The target is the ribonuclease VapC41 from Planctomycetia, possibly a single domain of it. Its site spans helices and loops, with a patch of aromatic and aliphatic side chains bordered by polar and charged ones. All structures and binding effects here are computed from modelled interfaces, not measured.

Target sequence: MHLPYVNLWLALIFDTHFHHSSAKEWFDNVAAGTCNFCRMTQQGFFRLVTNPSVLNDETLTLREAWDTWDRMLSDPRIGFVGEPENIESQWRNFTERDSFSNKVWSDAYLAALAKAADMELVTFDRSFAQYEGLNCNILS

Starting minibinder, 86 residues: SNFTLTEEDKAALKKMDIDGQVAWLKRNLTEDELRAFIAIVNFHYGGNPDPDETVKDALQSINAEELIRVLEALEERLREREERRQ

Predicted structure:
């Protein structure tokens, strides 16, 4: 079971993405029902594909974002996972440290969801290496 | 824009730690160019556009080779903007 970060979903959809070929090769090898969004990655996906500072001329309207979502969820490999009950303890484990960060909360939440649900987190973002015990596949 | 990435720049960046890379970026890029740099990192390597994200935050997502690739993309973006203005 896989939990892709938003950057992998972007790489699959946009052929101009640095990692399009990598993401496509990885995705070609996943089994049906094993590649999941969660609410957080769905929301992150929507925010990025509708942001002109991110996509410039490729920016989607709100309706186009939903159309894209519907097309993605029609793929038998793509599913959706809910929040596990024990997520808070995992989220605490990844963030209970004596440092300053306002950025870590959403990334650590996703790491905690993957850990609590016993899923592989798949990303291009090297900052996920900081979460000890996380089953994480950082593609390049 | 006048940003240009030389071979000497690439070699120097590969030898720097993260704090050195932060200092180099702040010295060599304008504020607008730094925001564009962060946006490019977020599109290709990150996933959460945060208006308060720092250059150091963005550098946590990438290694030195990837930093150079992002700077090459920034150089190209800025060159294309300049051509459209003329």
């Amino acid at each position: 079971m896989h939990l892709p970060y938003v950057n992998l979903w972007l790489a699959l959809i946009f052929d101009t993405h640095f990692h399009h070929s990598s993401a496509k090769e990885w995705f070609d090898n996943v089994a049906a029902g094993t590649c999941n969004f969660c609410r957080m990655t769905q929301q992150g996906f929507f925010r990025l594909v509708t942001n002109p500072s991110v996509l410039n001329d490729e920016t989607l309207t709100l309706r186009e974002a939903w159309d894209t979502w519907d097309r993605m969820l029609s793929d038998p490999r793509i599913g959706f996972v809910g929040e596990p009950e024990n997520i808070e303890s995992q989220w605490r484990n990844f963030t209970e440290r004596d440092s300053f960060s306002n950025k870590v909360w959403s990334d650590a939440y996703l790491a905690a969801l993957a850990k609590a649900a016993d899923m592989e987190l798949v990303t291009f973002d090297r900052s996920f290496a900081q979460y000890e015990g996380l089953n994480c596949n950082i593609l390049s | 824009s006048n940003f240009t990435l030389t071979e000497e720049d690439k070699a120097a960046l590969k030898k720097m730690d993260i704090d050195g890379q932060v200092a180099w970026l702040k010295r060599n890029l304008t504020e607008d160019e730094l925001r564009a740099f962060i946006a490019i990192v977020n599109f290709h390597y990150g996933g959460n556009p945060d208006p308060d994200e720092t250059v150091k935050d963005a550098l946590q997502s990438i290694n030195a080779e990837e930093l150079i690739r992002v700077l090459e993309a920034l150089e190209e973006r800025l060159r294309e903007r300049e051509e459209r203005r003329q």

Changes are always in the binder, and each variant is compared with the reference, the best design so far.

The first variant has aspartate in place of Pro49, a loop residue resting on target Leu48, and methionine in place of Ile62, which grazes target Arg126. The pair is predicted to improve binding, and this becomes the reference. Asp49 forms a salt bridge with target Arg47 and a hydrogen bond to target Asn51, while Met62 stays peripheral. The new charge pairing is the likelier cause, though neither change is tested alone.

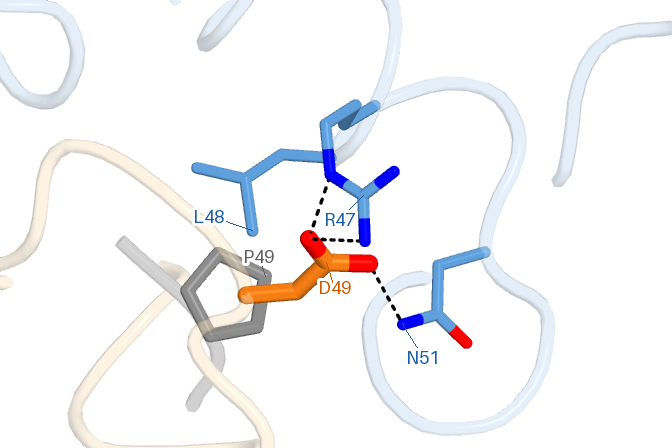
Aspartate in place of Pro49 near target Arg47, Leu48 and Asn51, with the old side chain gray, the new one orange and target residues blue. Throughout, dashed lines are the polar contacts of just the one model drawn; the text counts only contacts that most of the models share.

Arginine in place of Glu66 alters a helix 5 residue that forms a salt bridge with target Arg126. Given this change, the model would expect greatly diminished binding. Arg66 only brushes target His19 and Phe124, and the bridge is gone. Two arginines presumably repel where opposite charges had paired.

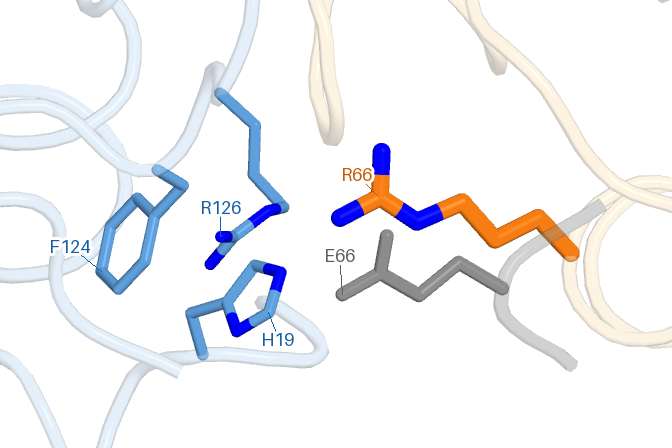
Arginine in place of Glu66, with target His19, Phe124 and Arg126.

Further along helix 5, aspartate in place of Ala73 changes a residue lying against target Phe18. Basically, this pushes predicted binding upward, and the variant becomes the reference. Asp73 still lies against Phe18 and finds no new partner, so the contacts leave the gain unexplained.

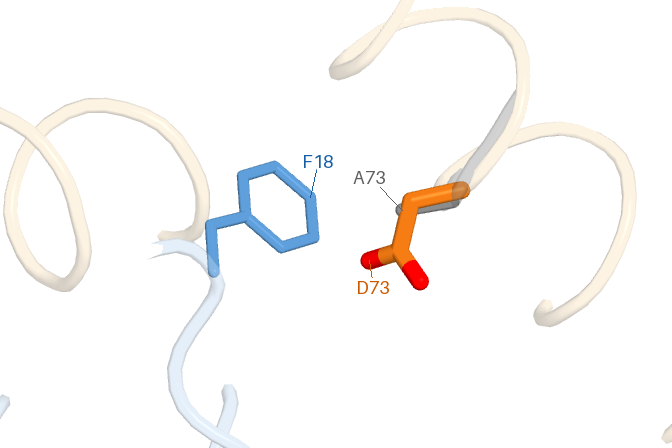
Aspartate in place of Ala73, with target Phe18.

In helix 4 come glutamate in place of Lys56, which has no lasting target contact, and lysine in place of Gln60, whose backbone bonds to that of target Ser127. Given both, the binder is expected to bind the target much worse. Neither new residue holds a contact, and binder Asn63 leaves target Arg126. This edge of the interface seems to loosen, but the pair alone cannot show which change is responsible.

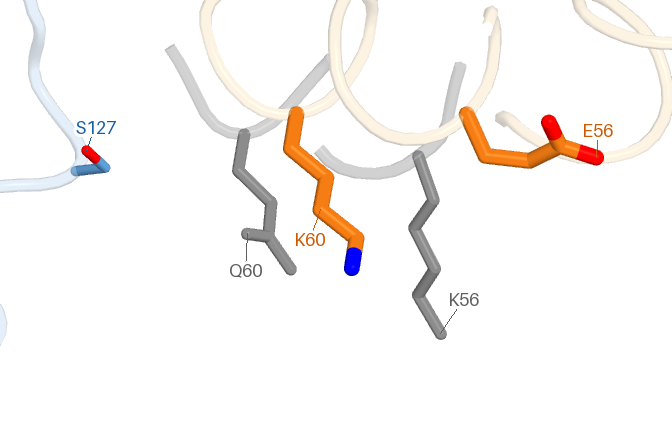
Glutamate in place of Lys56 and lysine in place of Gln60, with target Ser127.

Serine in place of Gly46 adds a side chain in the loop after helix 3, where the glycine backbone hydrogen-bonds to target Asn7. This is predicted to impair binding. The Ser46 backbone bonds to target Tyr5 instead, and binder Gly47 loses its own bond there. Glycine's small size and backbone freedom may be what lets the loop reach Asn7.

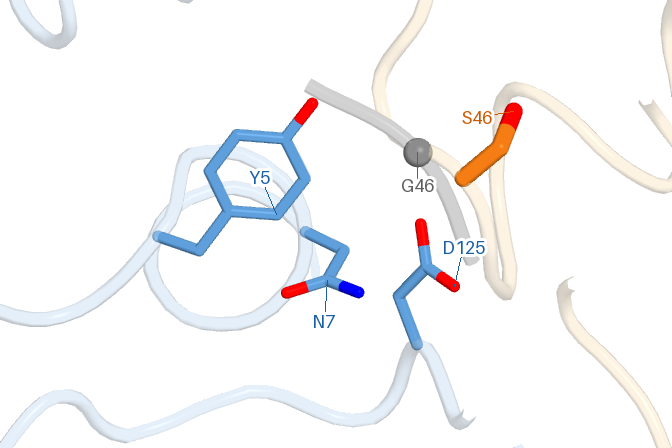
Serine in place of Gly46, with target Tyr5, Asn7 and Asp125.

Histidine in place of Phe43 swaps the helix 3 ring that nestles among target Leu10, Phe14, His17, Val54 and Leu55. The model would expect diminished binding. His43 keeps the backbone bond to His17 but no longer reaches Leu10 or Phe14. A smaller, more polar ring apparently fills this greasy pocket less well.

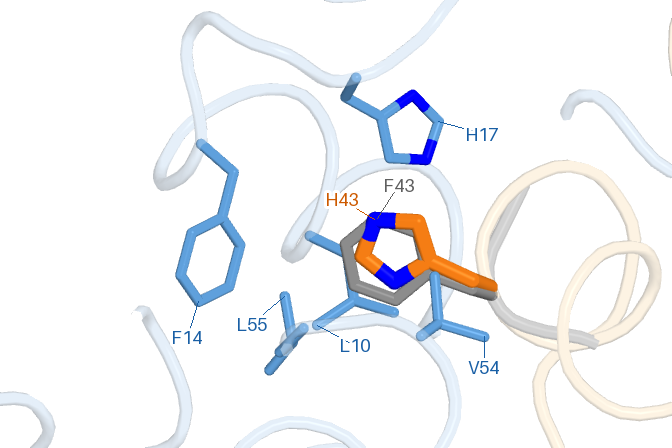
Histidine in place of Phe43, with target Leu10, Phe14, His17, Val54 and Leu55.

Another variant has glutamine in place of both Ser61 and Met62. The serine hydrogen-bonds to target Asp125 and to the backbone of target Arg126, which the methionine merely grazes. Together the changes push predicted binding sharply downward. Gln61 loses both bonds and leans on target Ser127, while Gln62 remains marginal. Glutamine may be too long for the serine's close fit, although losing the methionine could also matter.

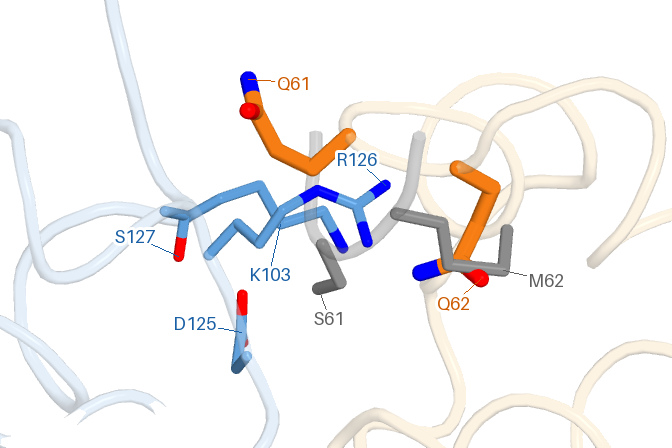
Glutamine in place of Ser61 and Met62, with target Lys103, Asp125, Arg126 and Ser127.

Lysine in place of Gln60 now appears alone, at the backbone link to target Ser127. With it, the binder is expected to bind about as before, so the reference stays. The link survives, as suits a contact that needs no particular side chain. The earlier loss therefore points to Glu56, alone or combined with Lys60.

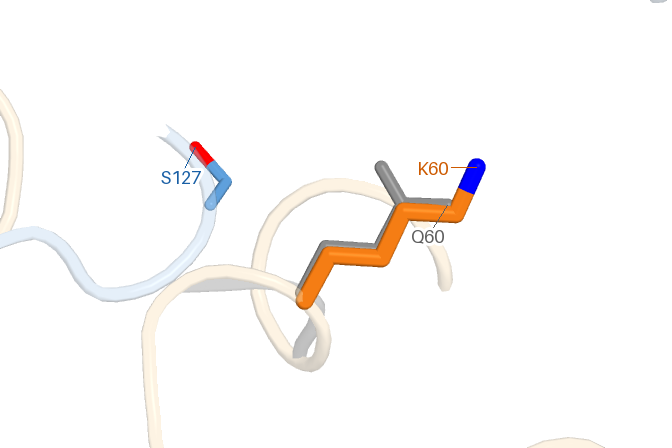
Lysine in place of Gln60, with target Ser127.

Leucine in place of Gly46, the backbone partner of target Asn7, comes with serine in place of Val70, at the fringe of target Phe18. These changes severely impair modelled binding. Like the serine before it, Leu46 trades Asn7 for target Tyr5, and Ser70 stays at the fringe. Crowding in the loop is plausible, but the smaller, polar residue at 70 may share the cost.

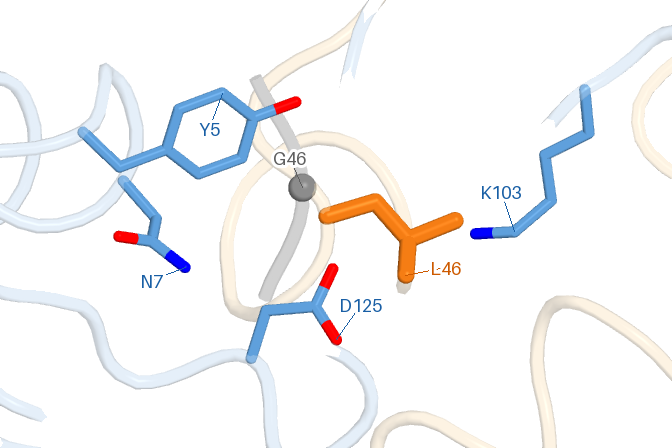
Leucine in place of Gly46, with target Tyr5, Asn7, Lys103 and Asp125.

Aspartate in place of Glu65 shortens a helix 5 residue with no stable target contact. The model would expect essentially unaltered binding, and the reference is kept. Asp65 is equally detached and retains the charge. Binder Gly47 loses its bond to target Tyr5, which suggests that bond is dispensable.

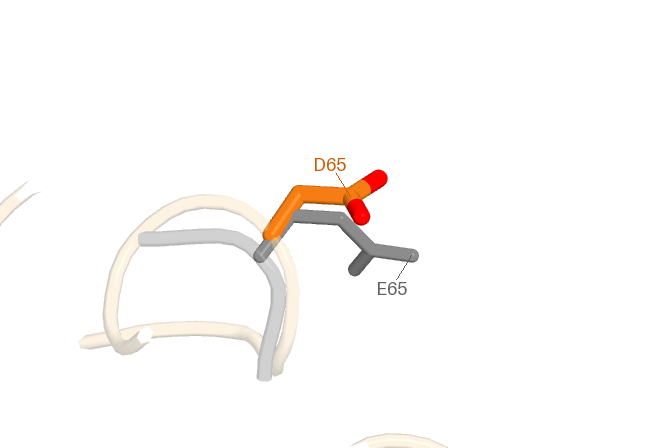
Aspartate in place of Glu65, with no target residue near enough to draw.

Phenylalanine in place of Arg69 and lysine in place of Asp73 change two residues that flank target Phe18. The pair drives predicted binding far downward. Both still touch Phe18, but binder Gly46 loses its backbone-to-backbone bond with target Asn7, and binder Tyr45 leaves target Phe124. The extra ring or the charge reversal may disturb the seating of the neighboring loop.

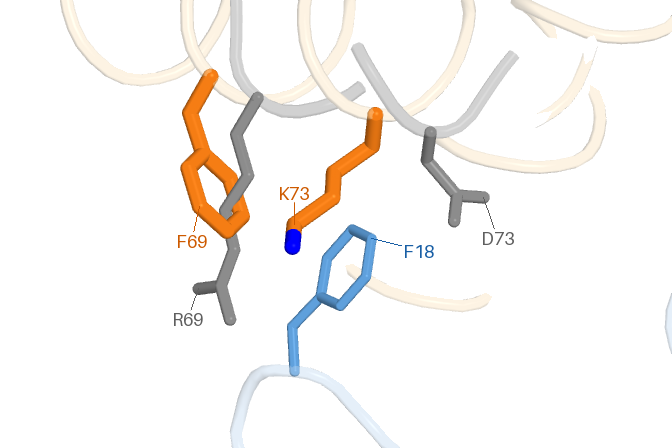
Phenylalanine in place of Arg69 and lysine in place of Asp73, with target Phe18.

Lysine in place of Arg69 revisits one of those contacts with target Phe18. The binder is predicted to bind much as before, and the reference stands. Lys69 keeps the packing, presumably because either long, positive side chain can lie along the ring.

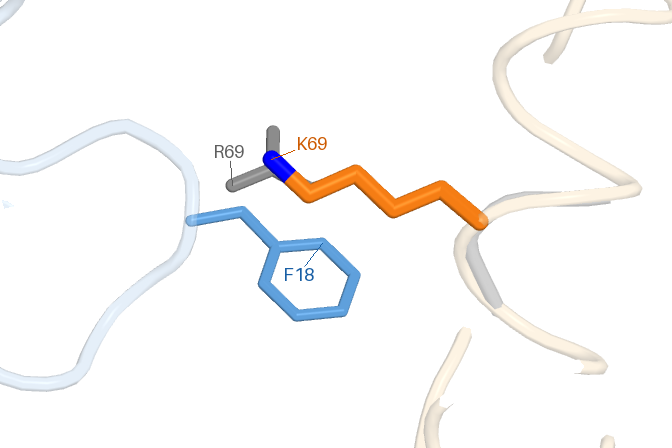
Lysine in place of Arg69, with target Phe18.

Threonine in place of Asp52 changes a loop residue that just reaches target Asn102. This is predicted to impair binding greatly. Thr52 has no steady partner, and binder Gly47 and Gln60 lose their backbone bonds to the target. So faint an original contact hardly explains the loss, and the aspartate may instead help shape its own loop.

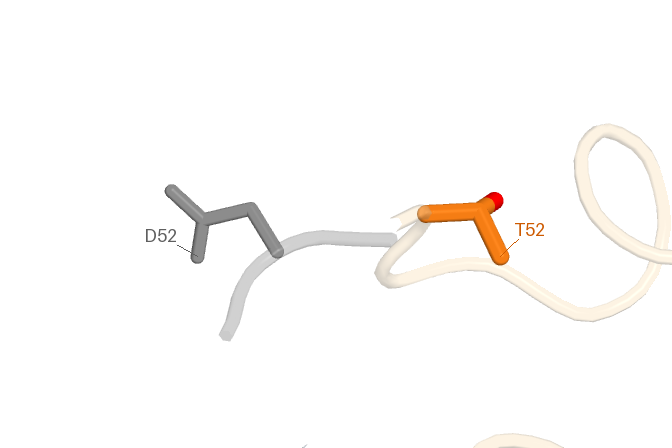
Threonine in place of Asp52, with the old binder laid onto the new pose and no target residue near enough to draw.

Helix 3 receives glutamate in place of Ala36, which makes no regular target contact, and glutamine in place of Asn42, which skims target Leu48. Given these, the model would expect improved binding, and the variant becomes the reference. Glu36 stays clear of the target, Gln42 also skims target Val54, and binder Ala39 settles against that valine. Both new residues favor helices, glutamine more than asparagine, so a better-seated helix is possible, but neither can be credited alone.

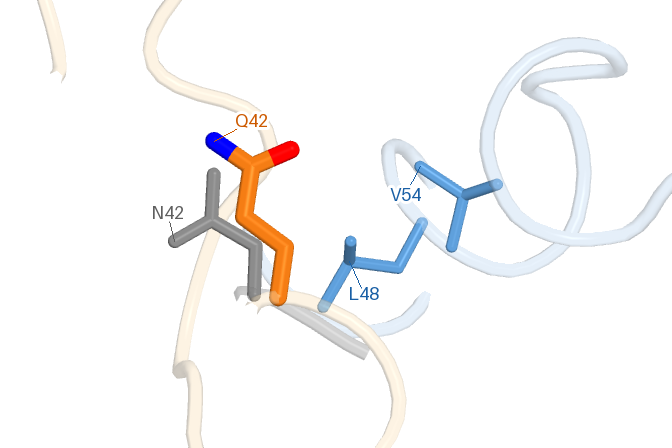
Glutamine in place of Asn42, with target Leu48 and Val54.

Valine in place of Phe43, the occupant of the hydrophobic pocket, is paired with glutamate in place of Asn63, which rests on target Arg126. Basically, predicted binding moves steeply downward. Glu63 gains a salt bridge with Arg126, but Val43 packs only against target Val54. As with histidine, an underfilled pocket seems the likely cost, and the new bridge does not make up for it.

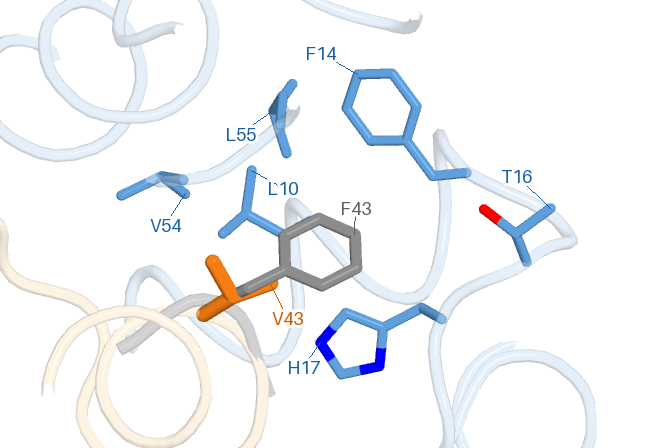
Valine in place of Phe43, with target Leu10, Phe14, Thr16, His17, Val54 and Leu55.

Alanine in place of Gly46, again at the link to target Asn7, accompanies asparagine in place of Gln60, which now only brushes target Arg126 and Ser127. This binder is expected to bind the target worse. Asn60 makes a backbone bond to Ser127, but Ala46 switches to target Tyr5, and binder Tyr45 loses its hydrogen bond to target His19 and its packing on target Phe124. The echo of serine and leucine suggests that even a methyl group displaces the loop.

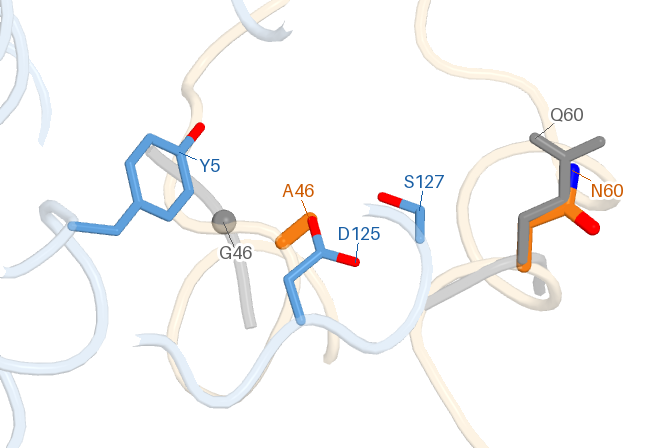
Alanine in place of Gly46 and asparagine in place of Gln60, with target Tyr5, Asp125 and Ser127.

In helix 5, isoleucine in place of Val70 joins leucine in place of Arg77, residues that lightly touch target Phe18 and Asn56 respectively. The pair heavily impairs computed binding. Ile70 packs more fully on Phe18 and binder Arg69 bonds to its backbone, while Leu77 loses touch with the target. These contacts do not account for so large a drop.

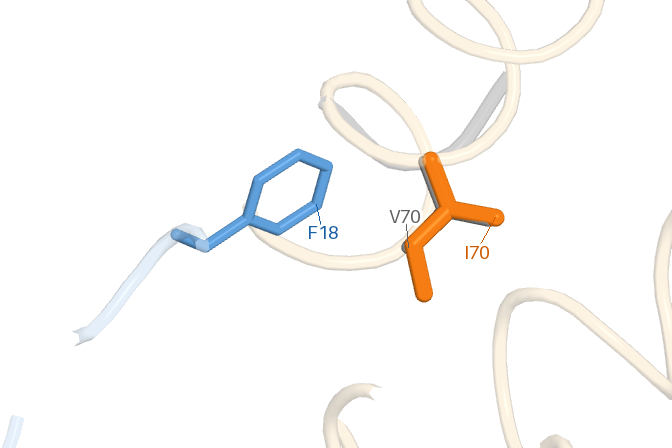
Isoleucine in place of Val70, with target Phe18.

Leucine in place of His44 and of Asn48 changes two polar residues. The histidine packs against target His17 and Phe18 and hydrogen-bonds to the Phe18 backbone, while the asparagine grazes target Gly44, Leu48 and Ser106. The model would expect strongly diminished binding. Leu44 keeps the packing and makes a backbone bond to His17, but its side chain cannot bond to Phe18. That may explain the loss, though the still marginal leucine at binder position 48 could contribute.

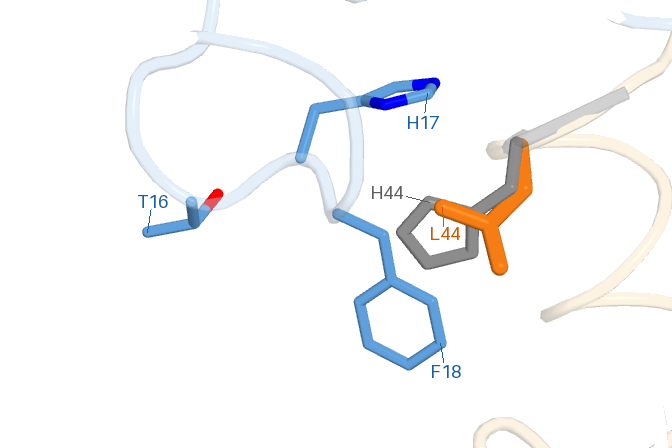
Leucine in place of His44, with target Thr16, His17 and Phe18.

The best design overall carries Glu36, Gln42, Asp49, Met62 and Asp73. It is predicted to bind far better than the start, through a confidently modelled interface.

Its sequence: SNFTLTEEDKAALKKMDIDGQVAWLKRNLTEDELREFIAIVQFHYGGNDDPDETVKDALQSMNAEELIRVLEDLEERLREREERRQ

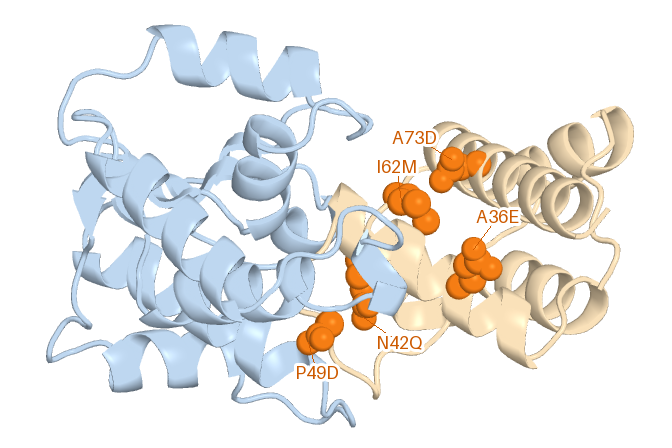
The whole final complex, with the target pale blue, the binder pale orange and side chains that differ from the start as orange spheres.

The predictions favor an interface centered on binder positions 43 to 46. That means phenylalanine at 43 to fill the pocket lined by target Leu10, Phe14, His17, Val54 and Leu55, histidine at 44 to bond to the target Phe18 backbone, tyrosine at 45 against target His19 and Phe124, and glycine at 46 to reach target Asn7. Around this core they favor acidic residues at 49 and 66, facing target Arg47 and Arg126, and a small hydroxyl at 61 for target Asp125. Beside target Phe18, arginine or lysine suits position 69, and aspartate suits 73. Positions 60 and 65 tolerate lysine and aspartate respectively.

The predictions disfavor a smaller residue at 43, a side chain at 46 and a positive charge at 66. Added hydrophobic bulk around target Phe18 fares poorly too, though it appears only in paired changes. Binder Asp52, and probably Lys56 and Arg77, are best kept despite their scant contact with the target.